# A nanobody against a Cro/C1-type HTH protein from Desulfonema limicola

Target, the HTH domain-containing protein: MVKFNLKKLISEQEFKEKRRISVREISEITGISKTTLSLIANSKGDYKTNSENIEKLCQYFNCTPNDLMTIVPDPPDGGEQREGEKVK

Starting nanobody, numbered sequentially along the chain: QVQLVESGGGLVQAGASLRLSCAASGSIANDRSSIFGWYRQAPGKQRELVAAILEKLGTTNYADSVKGRFTISRDRAKNMVYLQMNSLKPEDTAVYYCNFRAVYGGGAEHSWGQGTQVTVSS

Predicted complex (target, then binder):
């Protein structure tokens, strides 16, 4: 799954610029809809976006995809329980 | 420390064209991470984004109200940002501001120009 670090990047940018930065401002500058930005910001690894949005956000924050994205483990399958494999 | 100076405003008739210029000074103004924008503020209204250019790849965005009529462009050699405004309408009347933003190593910069008045008469 892919987790996005958009909230972290916004907070860091606010610190550097010493002001609040709204999702609306990012939306207007990048052309990414406010709805899409909110989905990215609140994703817990279940939201998928396209490479164009990743590129625009990396331009906006002057960062790399690695700064914006973290690969996290998928949830375990229902049949691959830890107790069934090793602890037994 | 980027300084921005706008020019090219004036009084024109509806349907006319104007080109606004923004002179940027300072070495960081040519950083490829730079974002330039044109904003406008009409009397009694909040300042709004009109156009932005994300310099790294030249990506541009426009407010819906100006799409197809306005064009933002960048001349890096002259340190200039332009706003070509075609088919002007009375509702485009506002003070237009140039804006610069960059994020670099240990900091960021966010600068505004003084503004240039555009008045479109019917």
């Amino acid at each position: 799954m892919v987790k996005f670090n958009l909230k972290k990047l916004i907070s860091e940018q606010e610190f550097k610029e010493k002001r609040r930065i709204s999702v609306r401002e990012i939306s207007e500058i990048t052309g990414i809809s406010k709805t899409t930005l909110s989905l990215i910001a609140n994703s817990k690894g279940d939201y998928k976006t396209n490479s164009e949005n990743i590129e625009k956000l990396c331009q906006y924050f002057n960062c790399t995809p690695n700064d914006l994205m973290t690969i996290v483990p998928d949830p375990p399958d229902g049949g691959e329980q830890r107790e069934g494999e090793k602890v037994k | 420390q980027v300084q921005l100076v706008e020019s090219g405003g004036g009084l024109v008739q509806a349907g006319a064209s104007l080109r606004l210029s923004c002179a940027a000074s300072g070495s960081i103004a040519n950083d490829r991470s730079s974002i330039f924008g044109w904003y406008r503020q009409a009397p009694g209204k909040q300042r709004e984004l009109v156009a932005a250019i994300l310099e790294k790849l030249g990506t541009t965005n426009y407010a819906d109200s100006v799409k197809g009529r306005f064009t933002i462009s960048r001349d890096r050699a002259k340190n200039m940002v332009y706003l070509q405004m075609n088919s002007l309408k009375p509702e485009d009347t506002a003070v237009y501001y140039c804006n610069f933003r960059a994020v670099y190593g240990g900091g960021a910069e966010h600068s505004w120009g003084q503004g240039t008045q555009v008045t479109v008469s019917s």

Nothing here was measured: the structures and all effects on binding are a model's predictions.

## The helical face around target I29 and Y60

Step 1 makes the binder edits I35→V in CDR1 and L57→P in CDR2, and the calculation strongly disfavors them. I35 rests against target I29 and Y60, and L57 against target E55 and Q59. The variant has no reliable pose, so its contacts are unknown. Valine may be too short to fill the space, and proline may distort CDR2. The starting design remains the current lead.

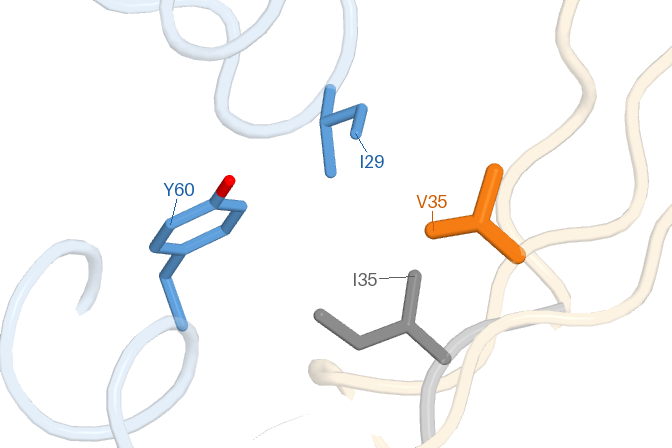
I35→V beside target I29 and Y60, with the old side chain gray, the new one orange and target residues blue. In every panel, a dashed line is a polar contact in that particular model; the text counts only contacts that most of the models share.

Step 2 combines L54→V and N61→I in CDR2 with Y104→R in CDR3, and comes out far behind in the prediction. Binder L54 lies on target I29 and Q59, N61 hydrogen-bonds to the target's I29 backbone, and Y104 only grazes target N62. No convincing complex forms. Isoleucine's side chain cannot make that hydrogen bond and valine has less reach than leucine, so either could be responsible.

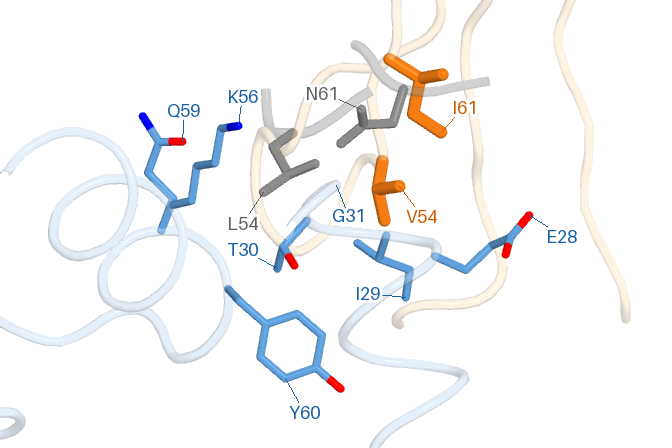
N61→I and L54→V near target I29, G31 and Q59.

Step 3, L57→Y in CDR2 with R101→L in CDR3, is predicted to diminish binding sharply. Binder R101 forms salt bridges with target E17 and E25, despite the positive R19 nearby, and both stacks against and hydrogen-bonds to target Y60. Leucine can offer only nonpolar contact, while tyrosine may crowd the place L57 occupies. The model cannot dock this variant with confidence.

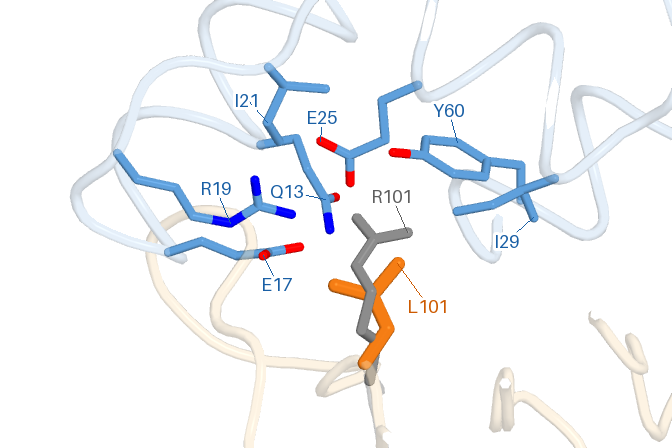
R101→L overlaid on the earlier pose, with target E17, E25 and Y60.

## CDR1, CDR2 and the loop at target N62

Step 4 brings S33→G in CDR1 and Y104→I and G105→D in CDR3, which together are predicted to boost binding. Glycine keeps little of serine's contact with target N62, and neither I104 nor D105 steadily touches the target. The gains lie elsewhere: binder L54 reaches target Y60, binder K56 hydrogen-bonds to N62, and A108 meets target E17, although V103 loses its backbone bond to N62. The loops may simply settle differently. This becomes the current lead.

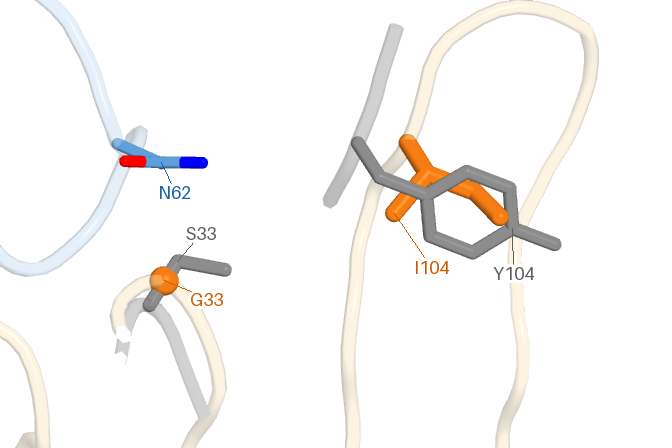
S33→G and Y104→I with target N62.

In step 5, D31→Y in CDR1 and L54→I in CDR2 are computed to be highly unfavorable. Y31 loses the aspartate's faint contact with target N62. I54 keeps target Q59 but lets go of I29 and Y60, and hydrogen bonds from binder K56 to N62 and from the L57 backbone to Q59 disappear. CDR2 seems to loosen, though this step cannot say which edit is to blame.

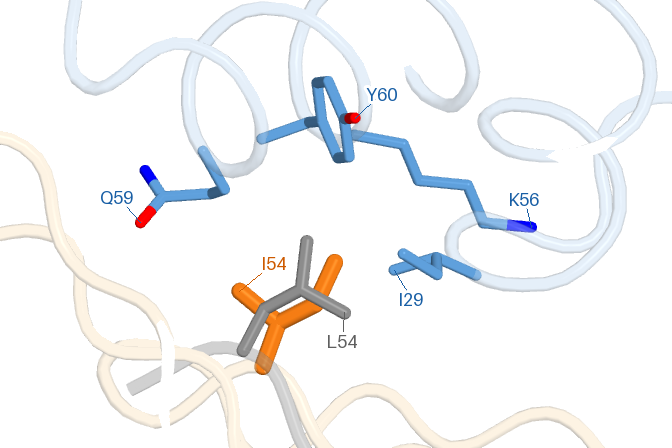
L54→I among target I29, K56, Q59 and Y60.

Step 6 pairs D31→Y with S34→G, both in CDR1, and also falls far behind in the prediction. Neither new residue holds on to the target. Binder N61 gains target G31 and V103 regains its bond to N62, but CDR2 gives up contacts with target Q59, Y60 and N62. D31→Y is common to both setbacks, making it a suspect, perhaps through a change in loop shape.

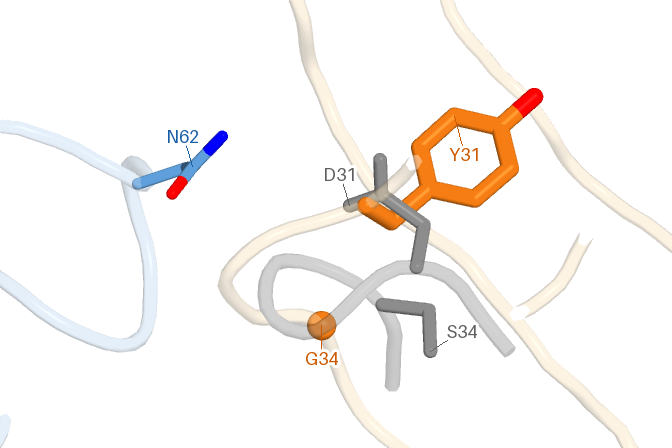
D31→Y and S34→G with target N62.

## CDR3 and target K16 and E17

Step 7 tries V103→Y and A108→E in CDR3, which the calculation disfavors by a wide margin. In the current lead both residues lie against target K16, and A108 also against E17. No dependable pose emerges. A glutamate beside E17 could be repelled, and tyrosine may be too large for valine's place.

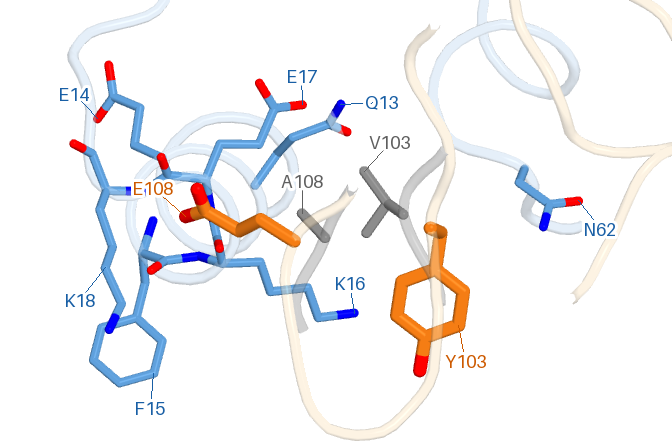
A108→E and V103→Y overlaid on the earlier pose, with target Q13, K16, E17 and N62.

Step 8, D31→S in CDR1 with R101→S in CDR3, is predicted to be very harmful. Binder D31 only brushes target N62, whereas R101 engages target E17, E25 and Y60. Serine has neither arginine's length nor its charge, and the binder's placement becomes uncertain. As in step 3, losing R101 is the likelier cause.

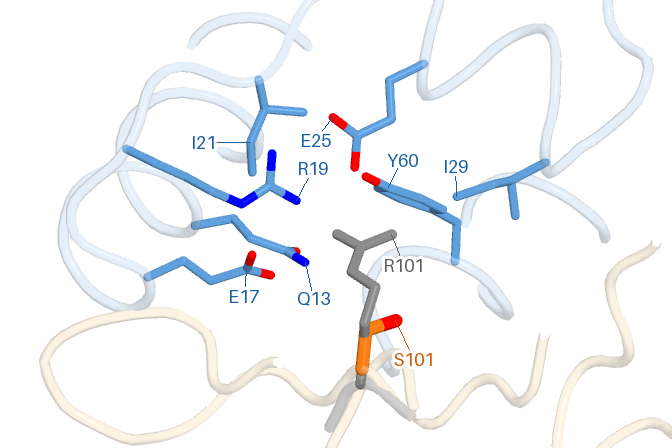
R101→S overlaid on the earlier pose, with target E17, E25 and Y60.

Step 9 introduces G107→Y and A108→L in CDR3 and is computed to be strongly unfavorable. Binder G107 skims target K16, and A108 sits against K16 and E17. The variant finds no trustworthy pose. This stretch of the loop may pass too close to the charged helix to accept large, mostly nonpolar side chains.

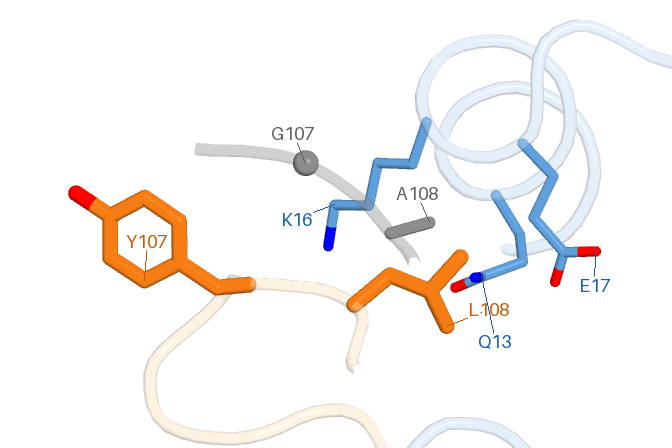
A108→L and G107→Y near target Q13, K16 and E17.

## Around target Q59

Step 10 makes L54→I and T59→S in CDR2, and the pair is favored by the calculation. I54 trades target I29 and Y60 for target K56 while keeping Q59. Binder S59 drops threonine's hydrogen bond to Q59 and just reaches target K56, which L57 now contacts too. Binder R101 adds a bond to the target's Y60 backbone, though CDR2 loses other bonds to Q59 and N62.

Both edits enter the current lead. Since L54→I also appeared in step 5, isoleucine is evidently acceptable in the right company, which casts more suspicion on D31→Y.

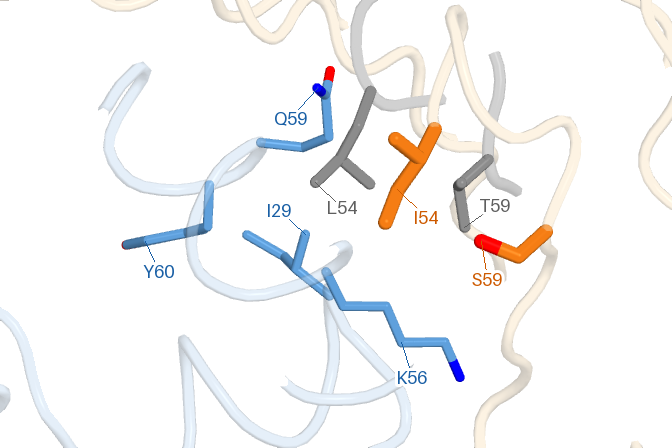
L54→I and T59→S with target I29, K56, Q59 and Y60.

With R32→Y in CDR1 and A102→L in CDR3, step 11 comes out ahead in the prediction. Where arginine hardly met target N62, Y32 lies across target C58, Q59 and N62 and hydrogen-bonds to the C63 backbone. A ring tipped with a hydroxyl plausibly suits this junction of helix and loop. L102 makes only glancing contact with N62.

The backbones of binder G33 and A108 gain bonds to target Q59 and E17, respectively. Meanwhile R101 and H110 release E17, and G107 loses a bond to target Q13. Y32 looks like the main contributor, although it is not tested alone. Both edits are kept.

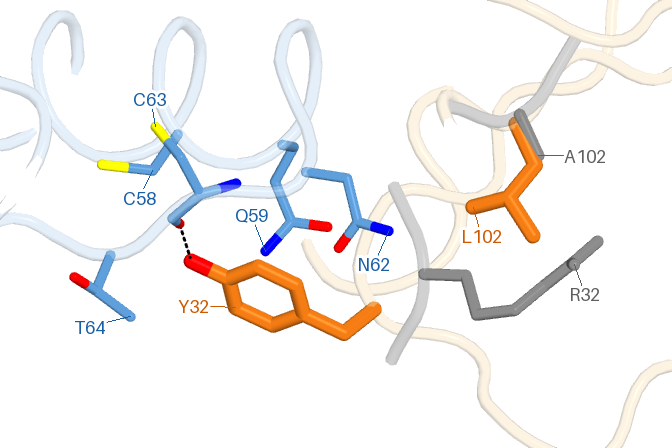
R32→Y and A102→L with target C58, Q59, N62 and C63.

## The CDR3 edge and the contacts at target I29

Step 12, L102→Y and G107→P in CDR3, is predicted to weaken binding greatly. Binder L102 lightly touches target N62, and G107 target K16 and E17, so there is little direct contact to lose. Even so, no reliable complex results. Proline's rigid backbone or tyrosine's bulk may upset the loop.

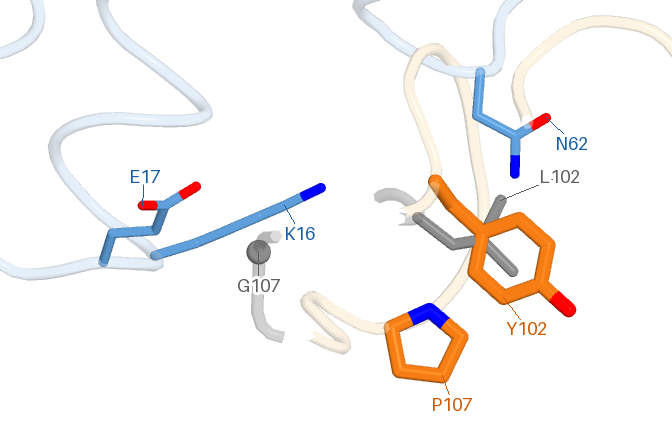
G107→P and L102→Y overlaid on the earlier pose, with target K16, E17 and N62.

Step 13 combines I35→M in CDR1 with D105→Q in CDR3, and the calculation heavily disfavors it. Binder I35 nestles against target I29 and Y60, while D105 grazes target K16. The pose is left unresolved. Flexible methionine may fit less snugly than isoleucine, and glutamine gives up any charge attraction to K16.

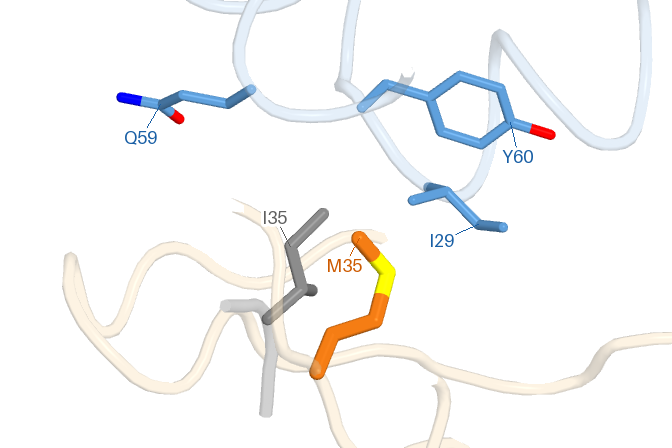
I35→M beside target I29, Q59 and Y60.

In step 14, I28→L in CDR1 and G107→A in CDR3 are predicted to be helpful. Binder position 28 has no lasting target contact before or after. A107 adds a light touch on target Q13 to those on K16 and E17. The contacts explain little here, though alanine might steady the loop without crowding it. The variant becomes the current lead.

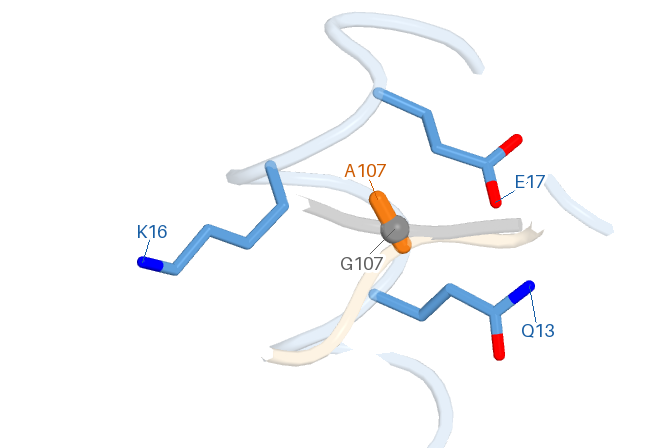
G107→A near target Q13, K16 and E17.

Step 15 tries A52→S in CDR2 with G106→Y in CDR3 and lands far behind in the prediction. Binder S52 replaces nonpolar contact with target I29 by a hydrogen bond to its backbone. Y106 retains only a faint touch on target K16, losing E12 and Q13. Binder R101 recovers its salt bridge to target E17 but loses a bond to Y60. V103 slides from target F61 toward Q13 and N62, and N61 releases the target's S27 backbone. The new polar contacts apparently fail to repay this rearrangement.

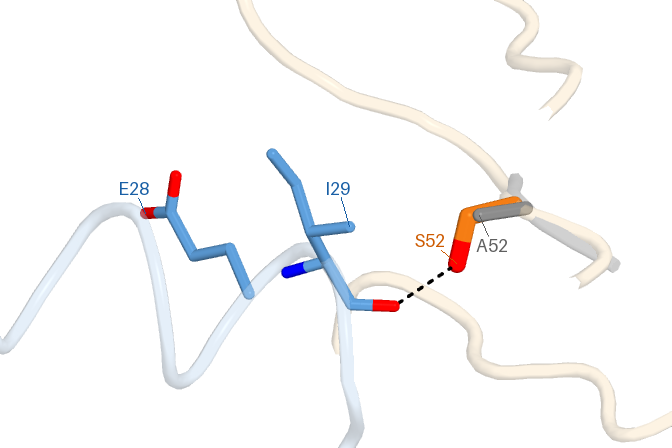
A52→S beside target E28 and I29.

## Target Y60 and its neighbors

Step 16, I54→V in CDR2 and R101→S in CDR3, is computed to be very unfavorable. Binder I54 lies against target K56 and Q59, and R101 now concentrates on target Y60, bonding to both its side chain and its backbone. Both replacements are shorter, and no credible pose remains. R101 thus seems to matter even without its salt bridges, although valine at 54 is also suspect after step 2.

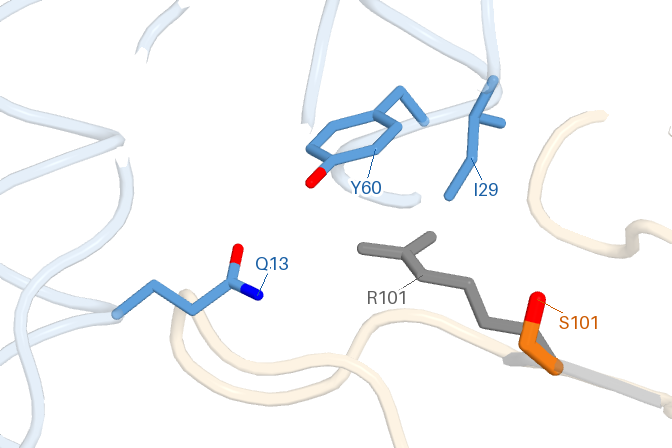
R101→S overlaid on the earlier pose, with target Q13, I29 and Y60.

Step 17 joins G33→D in CDR1 with I54→L and S59→G in CDR2, and is predicted to diminish binding severely. The binder's G33 backbone bonds to target Q59, I54 contacts target K56 and Q59, and S59 skims that K56. The model settles on no firm pose. Leucine served at 54 in earlier leads, so crowding by aspartate or extra flexibility from glycine seems more likely.

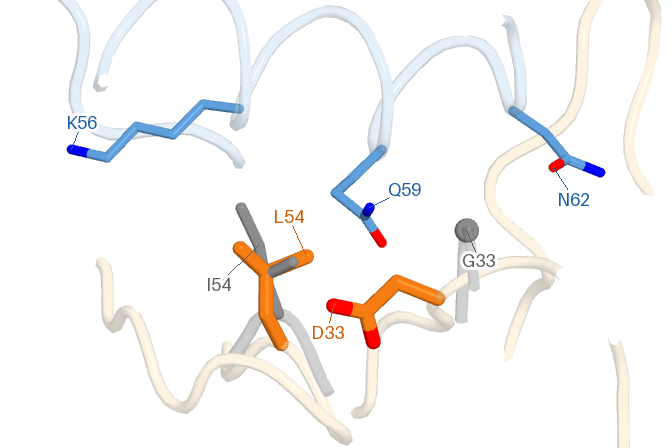
I54→L and G33→D overlaid on the earlier pose, with target K56, Q59 and N62.

Step 18 makes I35→T in CDR1 with L102→T and V103→I in CDR3, a combination strongly disfavored by the calculation. Binder T35 keeps target I29 but loses Y60, and T102 drifts off target N62. I103 touches N62 but lacks valine's backbone bond to it and contact with target F61. Binder Y32, A52 and R101 also lose interactions with target C63, I29 and Y60, respectively. Smaller, more polar threonine probably fills position 35 poorly, but the blame may be shared.

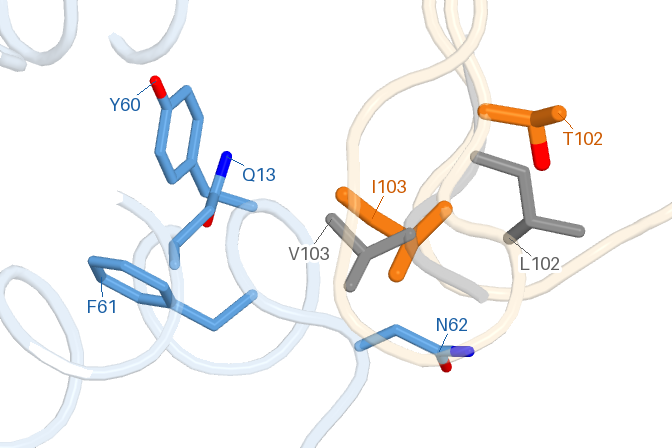
V103→I and L102→T near target Q13, Y60, F61 and N62.

Step 19, Y32→R in CDR1 with A52→S in CDR2, is predicted to be markedly harmful. It removes the ring that rests on target Q59 and N62 and bonds to C63, and puts a hydroxyl where binder A52 meets target I29. The complex cannot be placed reliably. This fits steps 11 and 15 without separating the two edits.

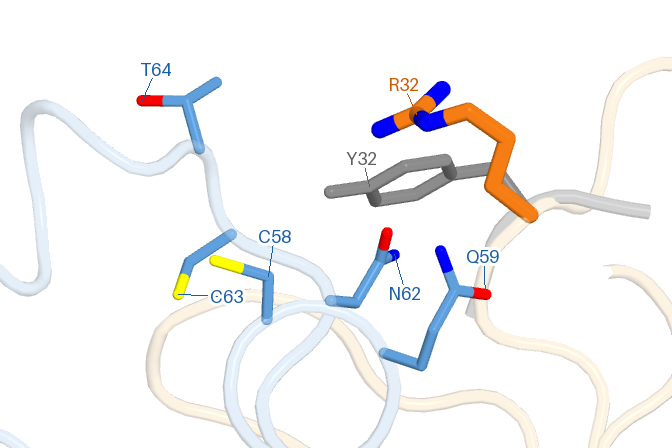
Y32→R overlaid on the earlier pose, with target C58, Q59, N62 and C63.

## What the target wants from a binder

The best design is the lead from step 14, far ahead of the start in the prediction and with a confidently modelled interface. It carries I28→L, R32→Y, S33→G, L54→I, T59→S, A102→L, Y104→I, G105→D and G107→A.

Its sequence: QVQLVESGGGLVQAGASLRLSCAASGSLANDYGSIFGWYRQAPGKQRELVAAIIEKLGSTNYADSVKGRFTISRDRAKNMVYLQMNSLKPEDTAVYYCNFRLVIDGAAEHSWGQGTQVTVSS

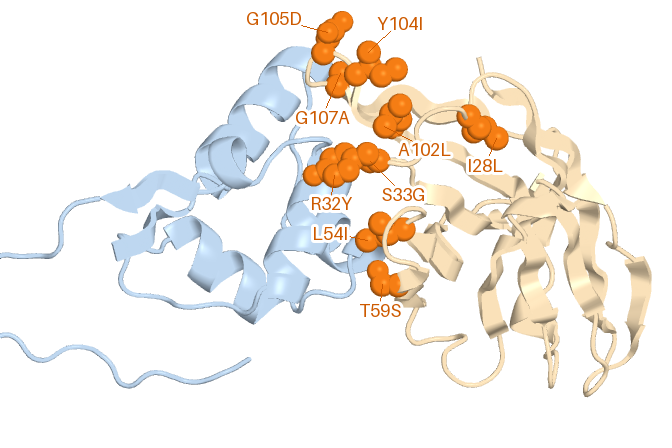
The final complex, with the target pale blue, the binder pale orange and side chains that differ from the start as orange spheres.

The predictions favor nonpolar cover for target I29, supplied by binder I35, A52 and framework L49, with I35 also reaching target Y60. They favor arginine at binder 101 to stack on and hydrogen-bond to Y60. Binder I54 and L57 provide aliphatic contact along target K56 and Q59, while N61 bonds to the target backbone at S27 and E28.

Around target Q59 to C63, the model prefers tyrosine at binder 32, glycine at 33 and valine at 103. Near target K16 and E17, it prefers small residues at binder 106 to 108.

The predictions argue against replacing binder I35 or R101, placing serine at 52, valine at 54 or tyrosine at 31, and adding proline, bulk or negative charge at 107 or 108. Because every step changes several residues, these preferences remain inferences from combinations.